User: The target is a bacterial HTH cro/C1-type domain-containing protein, possibly just one domain of it: MVKNIKFDDDLKARLEDPEFKADFDRESNKLEAAIVISQARESAGLTQRDLAAKAGVPQSTVARIERGDNTSFETLGKIATALGKRIKLSLV

The starting binder is an antibody Fv: VH: EVQLVESGGGLVQPGGSLRLSCAASGFTVSRRRIHWVRQAPGKGLEWVAYIYPSDGSTSYADSVKGRFTISADTSKNTAYLQMNSLRAEDTAVYYCARPDRIVLEIGDVPISSSRIYWGQGTLVTVSS VL: DIQMTQSPSSLSASVGDRVTITCRASQSISKWLAWYQQKPGKAPKLLIYSAFYLDSGVPSRFSGSRSGTDFTLTISSLQPEDFATYYCQQLLNYPWTFGQGTKVEIK

Predicted structure:
Amino acid sequence: MVKNIKFDDDLKARLEDPEFKADFDRESNKLEAAIVISQARESAGLTQRDLAAKAGVPQSTVARIERGDNTSFETLGKIATALGKRIKLSLV
Amino acid sequence: EVQLVESGGGLVQPGGSLRLSCAASGFTVSRRRIHWVRQAPGKGLEWVAYIYPSDGSTSYADSVKGRFTISADTSKNTAYLQMNSLRAEDTAVYYCARPDRIVLEIGDVPISSSRIYWGQGTLVTVSS
Amino acid sequence: DIQMTQSPSSLSASVGDRVTITCRASQSISKWLAWYQQKPGKAPKLLIYSAFYLDSGVPSRFSGSRSGTDFTLTISSLQPEDFATYYCQQLLNYPWTFGQGTKVEIK
């Protein structure tokens, strides 16, 4: 059964479970956020610098993510929030 | 790299028993639901069962309940399907499969795949 | 259980043709649908996940769409290597259920 988990404190509480955290870390190494972030930023009319300022992260961080480099889930959360997008986690 | 290798298929008479193995590499079976899906010759795909070895939870298709038992040995990183009281309609290629457990999305667009990794299959023939 | 009704059961088409295959779910499954290609003697190969999104390495001529409980796989310009059987699968609930398959034959 697919279950949705909101990004907020519920996810943070689940990450305290070592078994869940191990699965989360393993799946997070496969994240392909580059295209989604780039397209959402361009649709919002923002430069990478604009998005970085709005998200409270370095501009180089936005550039790395859009290049396909790994990043932390927390950093993706800040960027998604700055783009007005929600992060949703589904357990399959 | 994620791999699943099925074994244990063969020819068996109706009413007989057979145990299939699904040997996994590139991930730990204890942290994933491991599934069996079968395909009768010339037919479509039918889900059979899953196990989540971490908590031992299982589920079975109605067509196999009471006859098949799924299990896992985490020390061997292997899942098993014990098939008893076999019938002609159980003749199929049996695949083991492992879905991704977590799907992440930004703005309803997936940033992780919802892949299912499949083994090569093992043939079970139930015939007189 | 959620039934997946797939159509057509088979079709013949020429190289370059646009091909569409449909699946209807007996109840809402949201976007939890996958499309697979299967060639003889091989395991199913994922093409489309979450109704819309190409798996890595899948050619852009494949696409997926959804209208309510109706799902469509489209091949925009059929190629010789697309000769195969195609299946949809719902992943919302157990038992997982599959469409009965569509065999695509190239003239």

How does it sit?

Model: The structures and outcomes here are all predictions from a structural model, plausible but not verified by measurement. Numbering runs sequentially along each chain, with H: for heavy, L: for light and no prefix for the target.

CDR-H3 makes most of the contact. The backbones of H:V103, H:E105 and H:G107 hydrogen-bond to S90, K88 and R86, running alongside a target strand. Between them, H:I102 packs against F20, F24 and L89, H:L104 against F24, L31, F73 and L89, and H:I106 against V36 and K85. H:V109 also meets V36. H:R32 and H:R101 form salt bridges with D23 on an acidic helix, and H:R32 with E27 too. This design is the first parent sequence, the best so far, against which each round is compared.

User: What does H:D100->S + H:V103->T + H:L104->P do?

Model: It is predicted to destabilize the complex greatly, and no reliable pose emerges. Serine removes a negative charge near E27, and threonine could keep the backbone bond to S90. Proline is the likeliest culprit, since it suits strands poorly and gives up the leucine that reaches F24 and F73, but the edits are not tested separately.

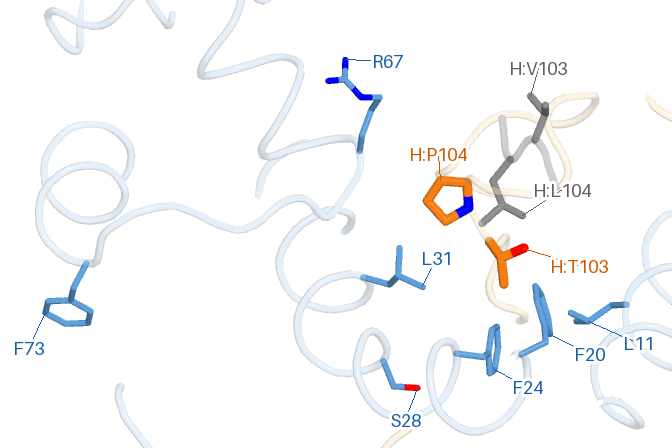
H:L104->P and H:V103->T near F24, L31 and F73, with old side chains gray, new ones orange and target residues blue. In every panel, a dashed line is a polar contact in that particular model; the text goes by what most predictions agree on, which may be fewer bonds.

User: And H:R33->M + H:E105->K?

Model: The prediction is strong destabilization, with no dependable placement of the binder. H:R33, in CDR-H1, only grazes V92, whereas H:E105 forms a salt bridge with K88. Lysine there would put two positive charges together, which may explain the loss.

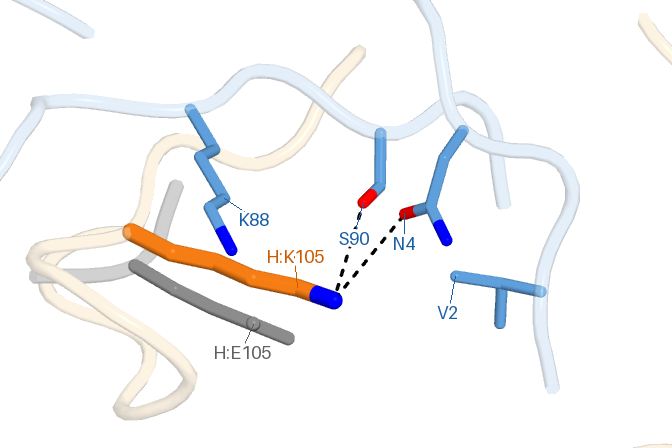
H:E105->K with K88 and S90.

User: What about H:R32->K + H:L104->F + H:I106->E?

Model: These are also predicted to destabilize the complex severely. The pose is uncertain, so only the old contacts offer clues. Lysine may bridge D23 and E27 less well than arginine's broad tip, phenylalanine may crowd the leucine's site, and glutamate brings a charge to where isoleucine packs on V36.

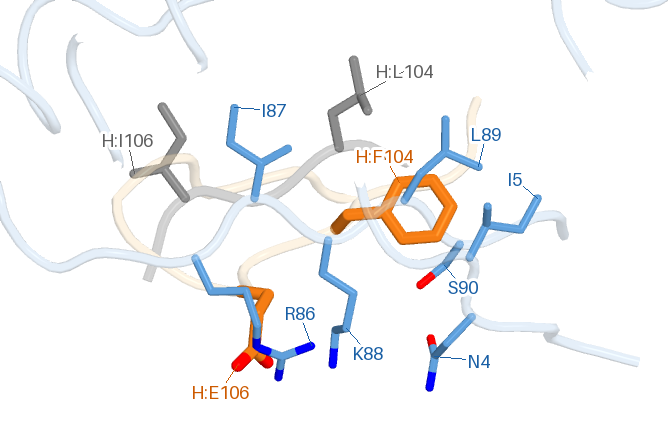
H:L104->F and H:I106->E overlaid on the parent's pose, near R86, I87, K88 and L89.

User: How does H:V103->L + H:G107->A + H:D108->E fare?

Model: It is predicted to destabilize the complex, though less drastically, and its pose is unresolved. H:D108 hardly reaches K88, but the other two positions bond to S90 and R86 through their backbones. Valine favors strands and glycine permits unusual backbone angles, so even mild substitutions could disturb the pairing.

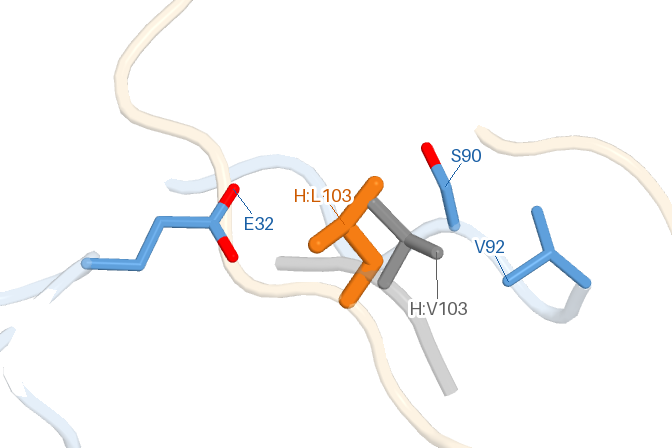
H:V103->L with S90 and V92.

User: What happens with H:D100->Y + H:I106->E + H:Y117->Q?

Model: A large destabilization is predicted, again without a trustworthy pose. In the parent, H:Y117 has no lasting target contact and H:D100 lies near the like-charged E27. Glutamate at H:106 has now appeared in two heavy losses, suggesting that this spot prefers a nonpolar side chain, although other edits accompany it both times.

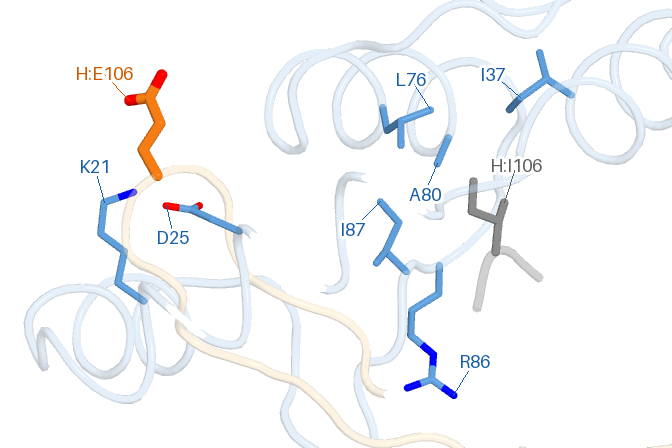
H:I106->E overlaid on the parent's pose, near I37, L76, A80 and I87.

User: What comes of H:S114->R + L:L91->T + L:L92->Y?

Model: This set is predicted to stabilize the complex greatly, and it becomes the parent sequence. None of the new residues steadily touches the target, and the old CDR-L3 leucines only brush its N-terminus. The contacts shift elsewhere: H:R31 gains a salt bridge with E19, H:R98 gains one with E27, and H:D100 packs against E27. Meanwhile, H:L104 and H:I111 let go of L31, and H:I106 leaves K85. The edits may help indirectly by settling the loops against the acidic helix, but none can be credited alone.

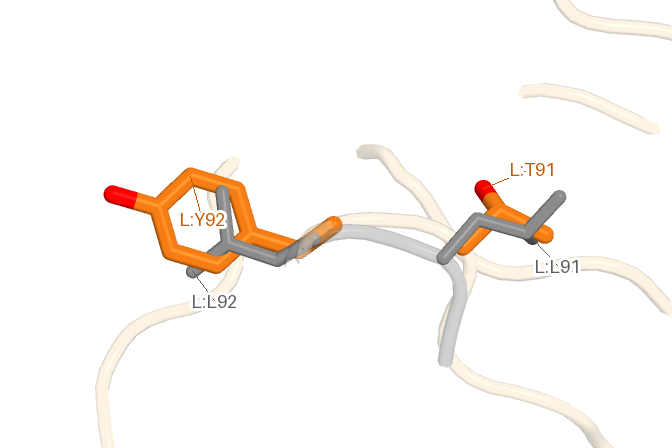
L:L92->Y and L:L91->T, with the old binder overlaid on the new pose and no target residue near enough to draw.

User: From that parent, what does H:L104->Y + H:S113->L give?

Model: It is predicted to destabilize the complex sharply and yields no convincing pose. H:L104 now sits among F24, F73, I87 and L89, where tyrosine would have to fit a ring and a polar hydroxyl. H:S113 hydrogen-bonds to the backbone of E27 through both its backbone and its side chain, and leucine cannot make the latter bond. Either change could be costly.

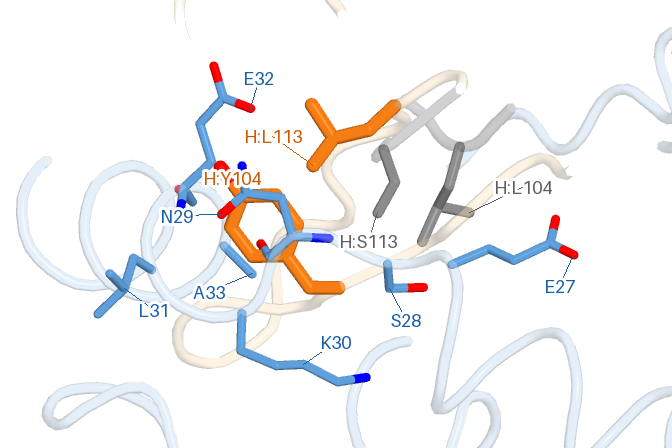
H:L104->Y and H:S113->L overlaid on the parent's pose, near E27, S28 and N29.

User: And H:R101->Y + H:I111->A + H:S113->A?

Model: Major destabilization is predicted, with the binder's position left in doubt. Each edit removes a side chain that makes contact: H:R101 pairs with D23, H:I111 packs on E32 and A33, and H:S113 bonds to E27. Their losses probably add up, though their shares are unknown.

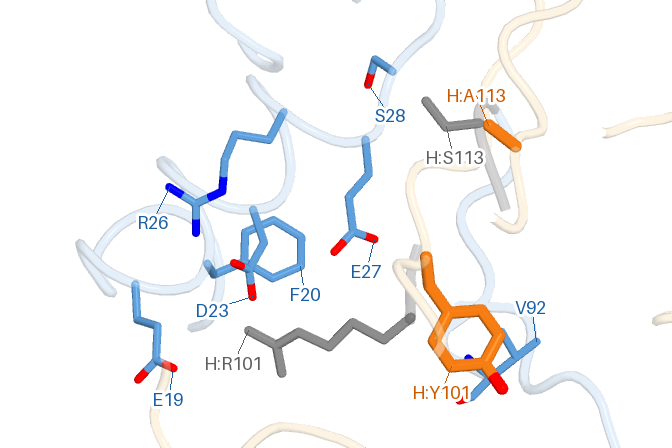
H:R101->Y and H:S113->A overlaid on the parent's pose, near D23, R26 and E27.

User: What about H:L104->F + L:Y94->M?

Model: The pair is predicted to destabilize the complex substantially, and no firm pose results. L:Y94 makes only glancing contact with V92, so suspicion falls on the phenylalanine. Proline, tyrosine and phenylalanine at H:104 all accompany large losses, which suggests that the site by F24 and F73 needs leucine's shape as well as its hydrophobicity.

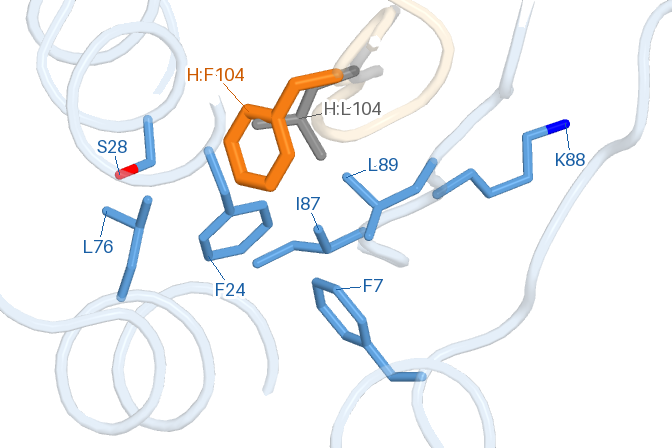
H:L104->F with F24, L76, I87 and L89.

User: How does L:W32->Y + L:D55->E turn out?

Model: It is predicted to stabilize the complex, and both edits join the parent sequence. Tyrosine is a smaller aromatic in CDR-L1, and glutamate a longer acid in CDR-L2. Neither position holds a steady target contact just before or after the change, so the contacts do not explain the gain.

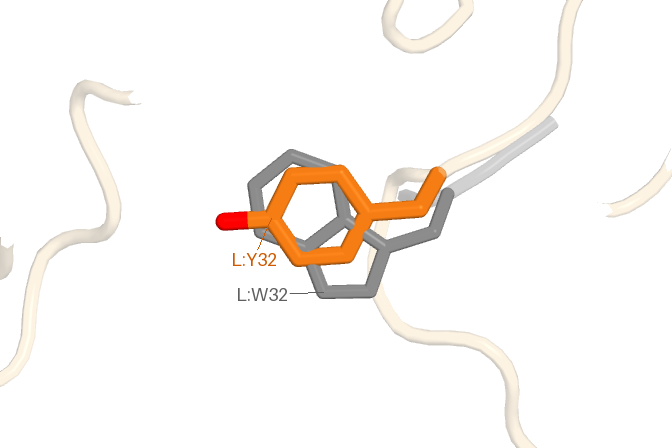
L:W32->Y, with no target residue near enough to draw.

User: What does H:I102->L + H:V109->M do to this parent?

Model: The complex is predicted to be strongly destabilized. Leucine keeps the packing on F20, F24, E27 and L89 but trades D23 for L91, and methionine still meets V36. Elsewhere, H:I106 regains K85, while L:K31 loses the salt bridge with E32 that it has in the parent. Both old residues are beta-branched, and their more flexible replacements may hold the loop less firmly.

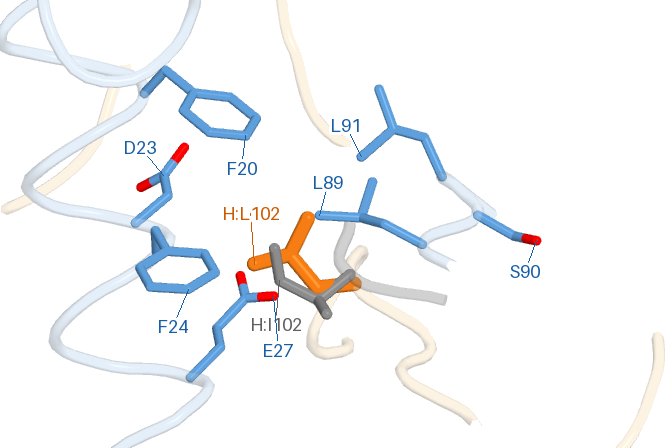
H:I102->L with F20, D23, F24, L89 and L91.

User: And H:T58->I + H:V109->M?

Model: Here too, a large destabilization is predicted. H:58, in CDR-H2, makes no steady contact as either residue, and methionine retains V36. However, H:I106 shifts from L76 to K85, and H:S113 loses both hydrogen bonds to E27. The longer side chain may displace the loop, though an indirect effect from H:58 remains possible.

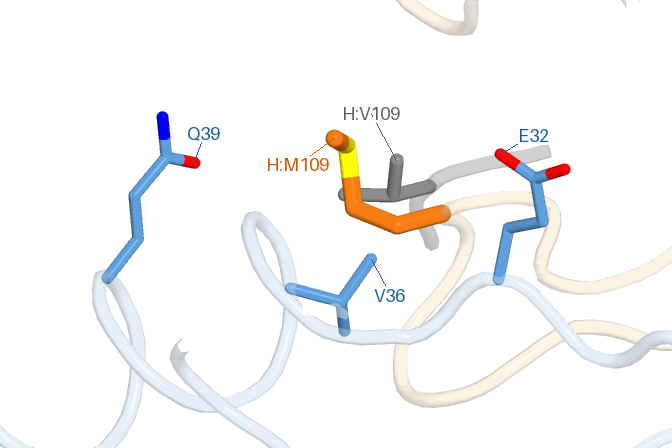
H:V109->M with E32, V36 and Q39.

User: What if they are combined as H:T58->I + H:I102->L + H:V109->M?

Model: The combination is predicted to destabilize the complex heavily. The two overlapping pairs each keep a defined pose, but all three edits together do not. Disturbing the packing at both F24 and V36 plausibly loosens CDR-H3, and isoleucine at H:58 offers no rescue.

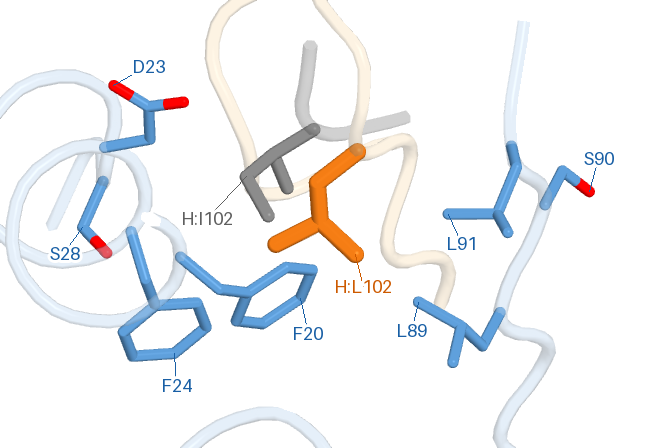
H:I102->L with F20, F24, L89 and L91.

User: What about H:I102->L + L:Y53->N?

Model: It is predicted to destabilize the complex, though not severely. Leucine again exchanges D23 for L91. L:Y53, in CDR-L2, packs on N29 and E32 and hydrogen-bonds to E32, which the shorter asparagine scarcely reaches. H:I106 moves from L76 toward A80 and K85, and H:I111 gains L31. The backbone bonds from H:I111 to N29 and H:S113 to E27 disappear, and the new packing apparently fails to compensate.

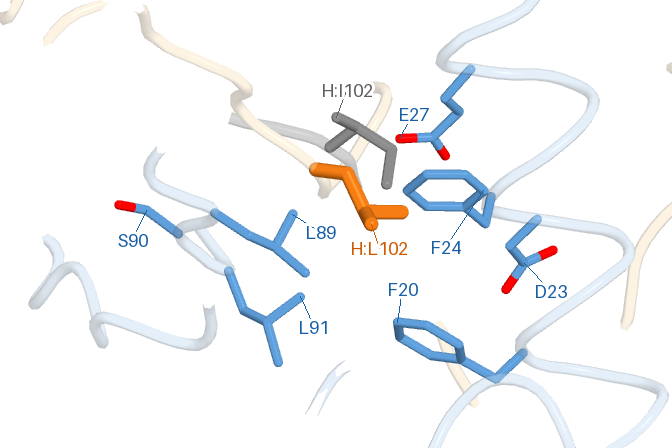
H:I102->L with F24, E27, L89 and L91.

User: How does H:I102->L + H:V109->M + L:F52->Y compare?

Model: Destabilization is predicted, but less than for the two heavy-chain edits alone. Leucine gives up F20 and gains L91, while L:Y53 loses its hydrogen bond to E32. Methionine now reaches I35 as well as V36, and the new tyrosine also packs on I35, where phenylalanine has no steady contact. That extra packing may soften the loss.

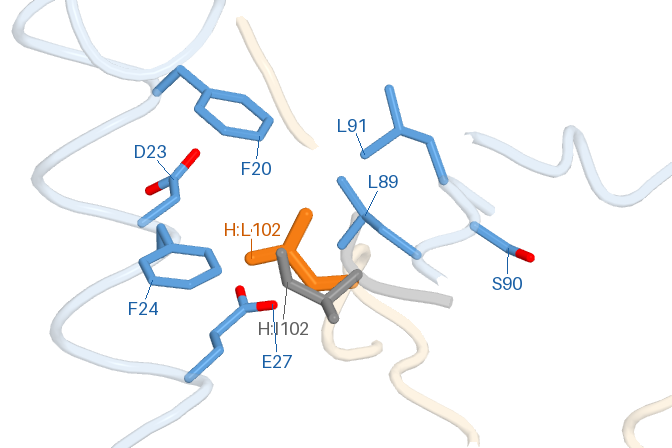
H:I102->L with F20, D23, F24 and L91.

User: And H:I102->L + H:V109->M + L:K31->N?

Model: This is also predicted to destabilize the complex, again less than the heavy-chain pair alone. Leucine loses L89 and its backbone bond to E27, methionine stays on V36, and asparagine gives up the salt bridge with E32. H:R98 also parts from E27, H:L104 from F24 and H:I106 from L76. H:I106 gains A80 and K85, and H:I111 a backbone bond to E32, but the contacts do not clearly explain why the penalty is milder.

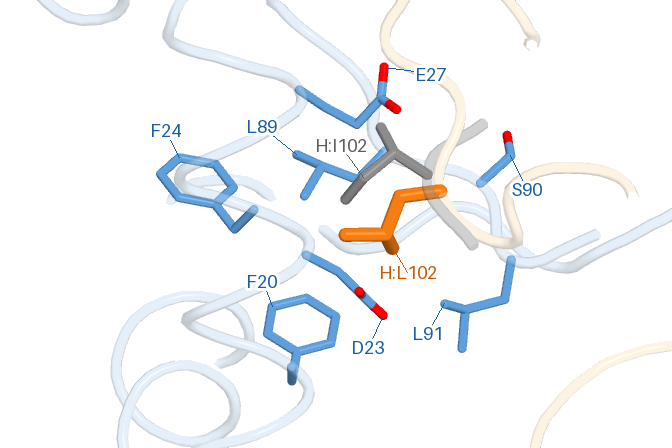
H:I102->L with F20, F24, E27 and L91.

User: Which design is best overall?

Model: It is the parent sequence carrying H:S114->R + L:W32->Y + L:D55->E + L:L91->T + L:L92->Y: VH: EVQLVESGGGLVQPGGSLRLSCAASGFTVSRRRIHWVRQAPGKGLEWVAYIYPSDGSTSYADSVKGRFTISADTSKNTAYLQMNSLRAEDTAVYYCARPDRIVLEIGDVPISSRRIYWGQGTLVTVSS VL: DIQMTQSPSSLSASVGDRVTITCRASQSISKYLAWYQQKPGKAPKLLIYSAFYLESGVPSRFSGSRSGTDFTLTISSLQPEDFATYYCQQTYNYPWTFGQGTKVEIK

Its complex is predicted to be far more stable than the starting one, with a confidently modelled interface, although none of the changed residues steadily touches the target.

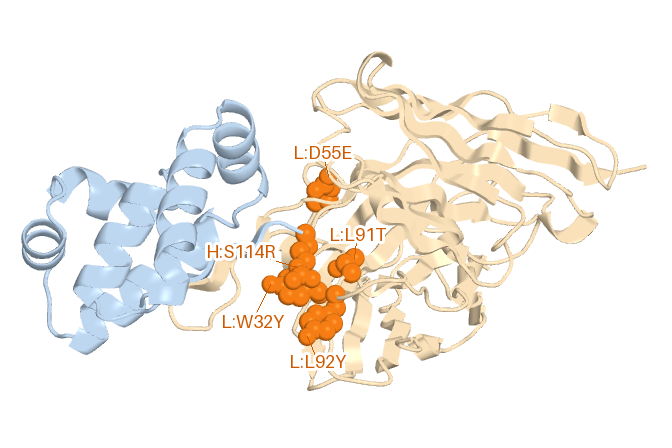
The whole final complex, with the target pale blue, the binder pale orange and side chains that differ from the start as orange spheres.

User: So what does this target want from a binder?

Model: The predictions favor a CDR-H3 whose backbone pairs with R86, K88, S90 and V92 while branched aliphatic side chains cover the adjacent nonpolar surface. That means H:I102 against F20 and F24, H:L104 among F24, F73, I87 and L89, H:I106 against V36, I37 and L76, H:V109 on V36, and H:I111 by A33.

Around this core, they favor arginines at H:31, H:32, H:98 and H:101 facing D17, E19, D23 and E27. A small hydrogen-bonding serine suits H:113, and L:K31 and L:Y53 complement E32.

They disfavor proline or aromatics at H:104, an acid at H:106, lysine at H:105 beside K88, and even leucine at H:102 or methionine at H:109. These cautions are inferences, since every round combines edits. The predicted gains come from leaving the core intact and changing residues outside the direct interface, mostly in the light chain.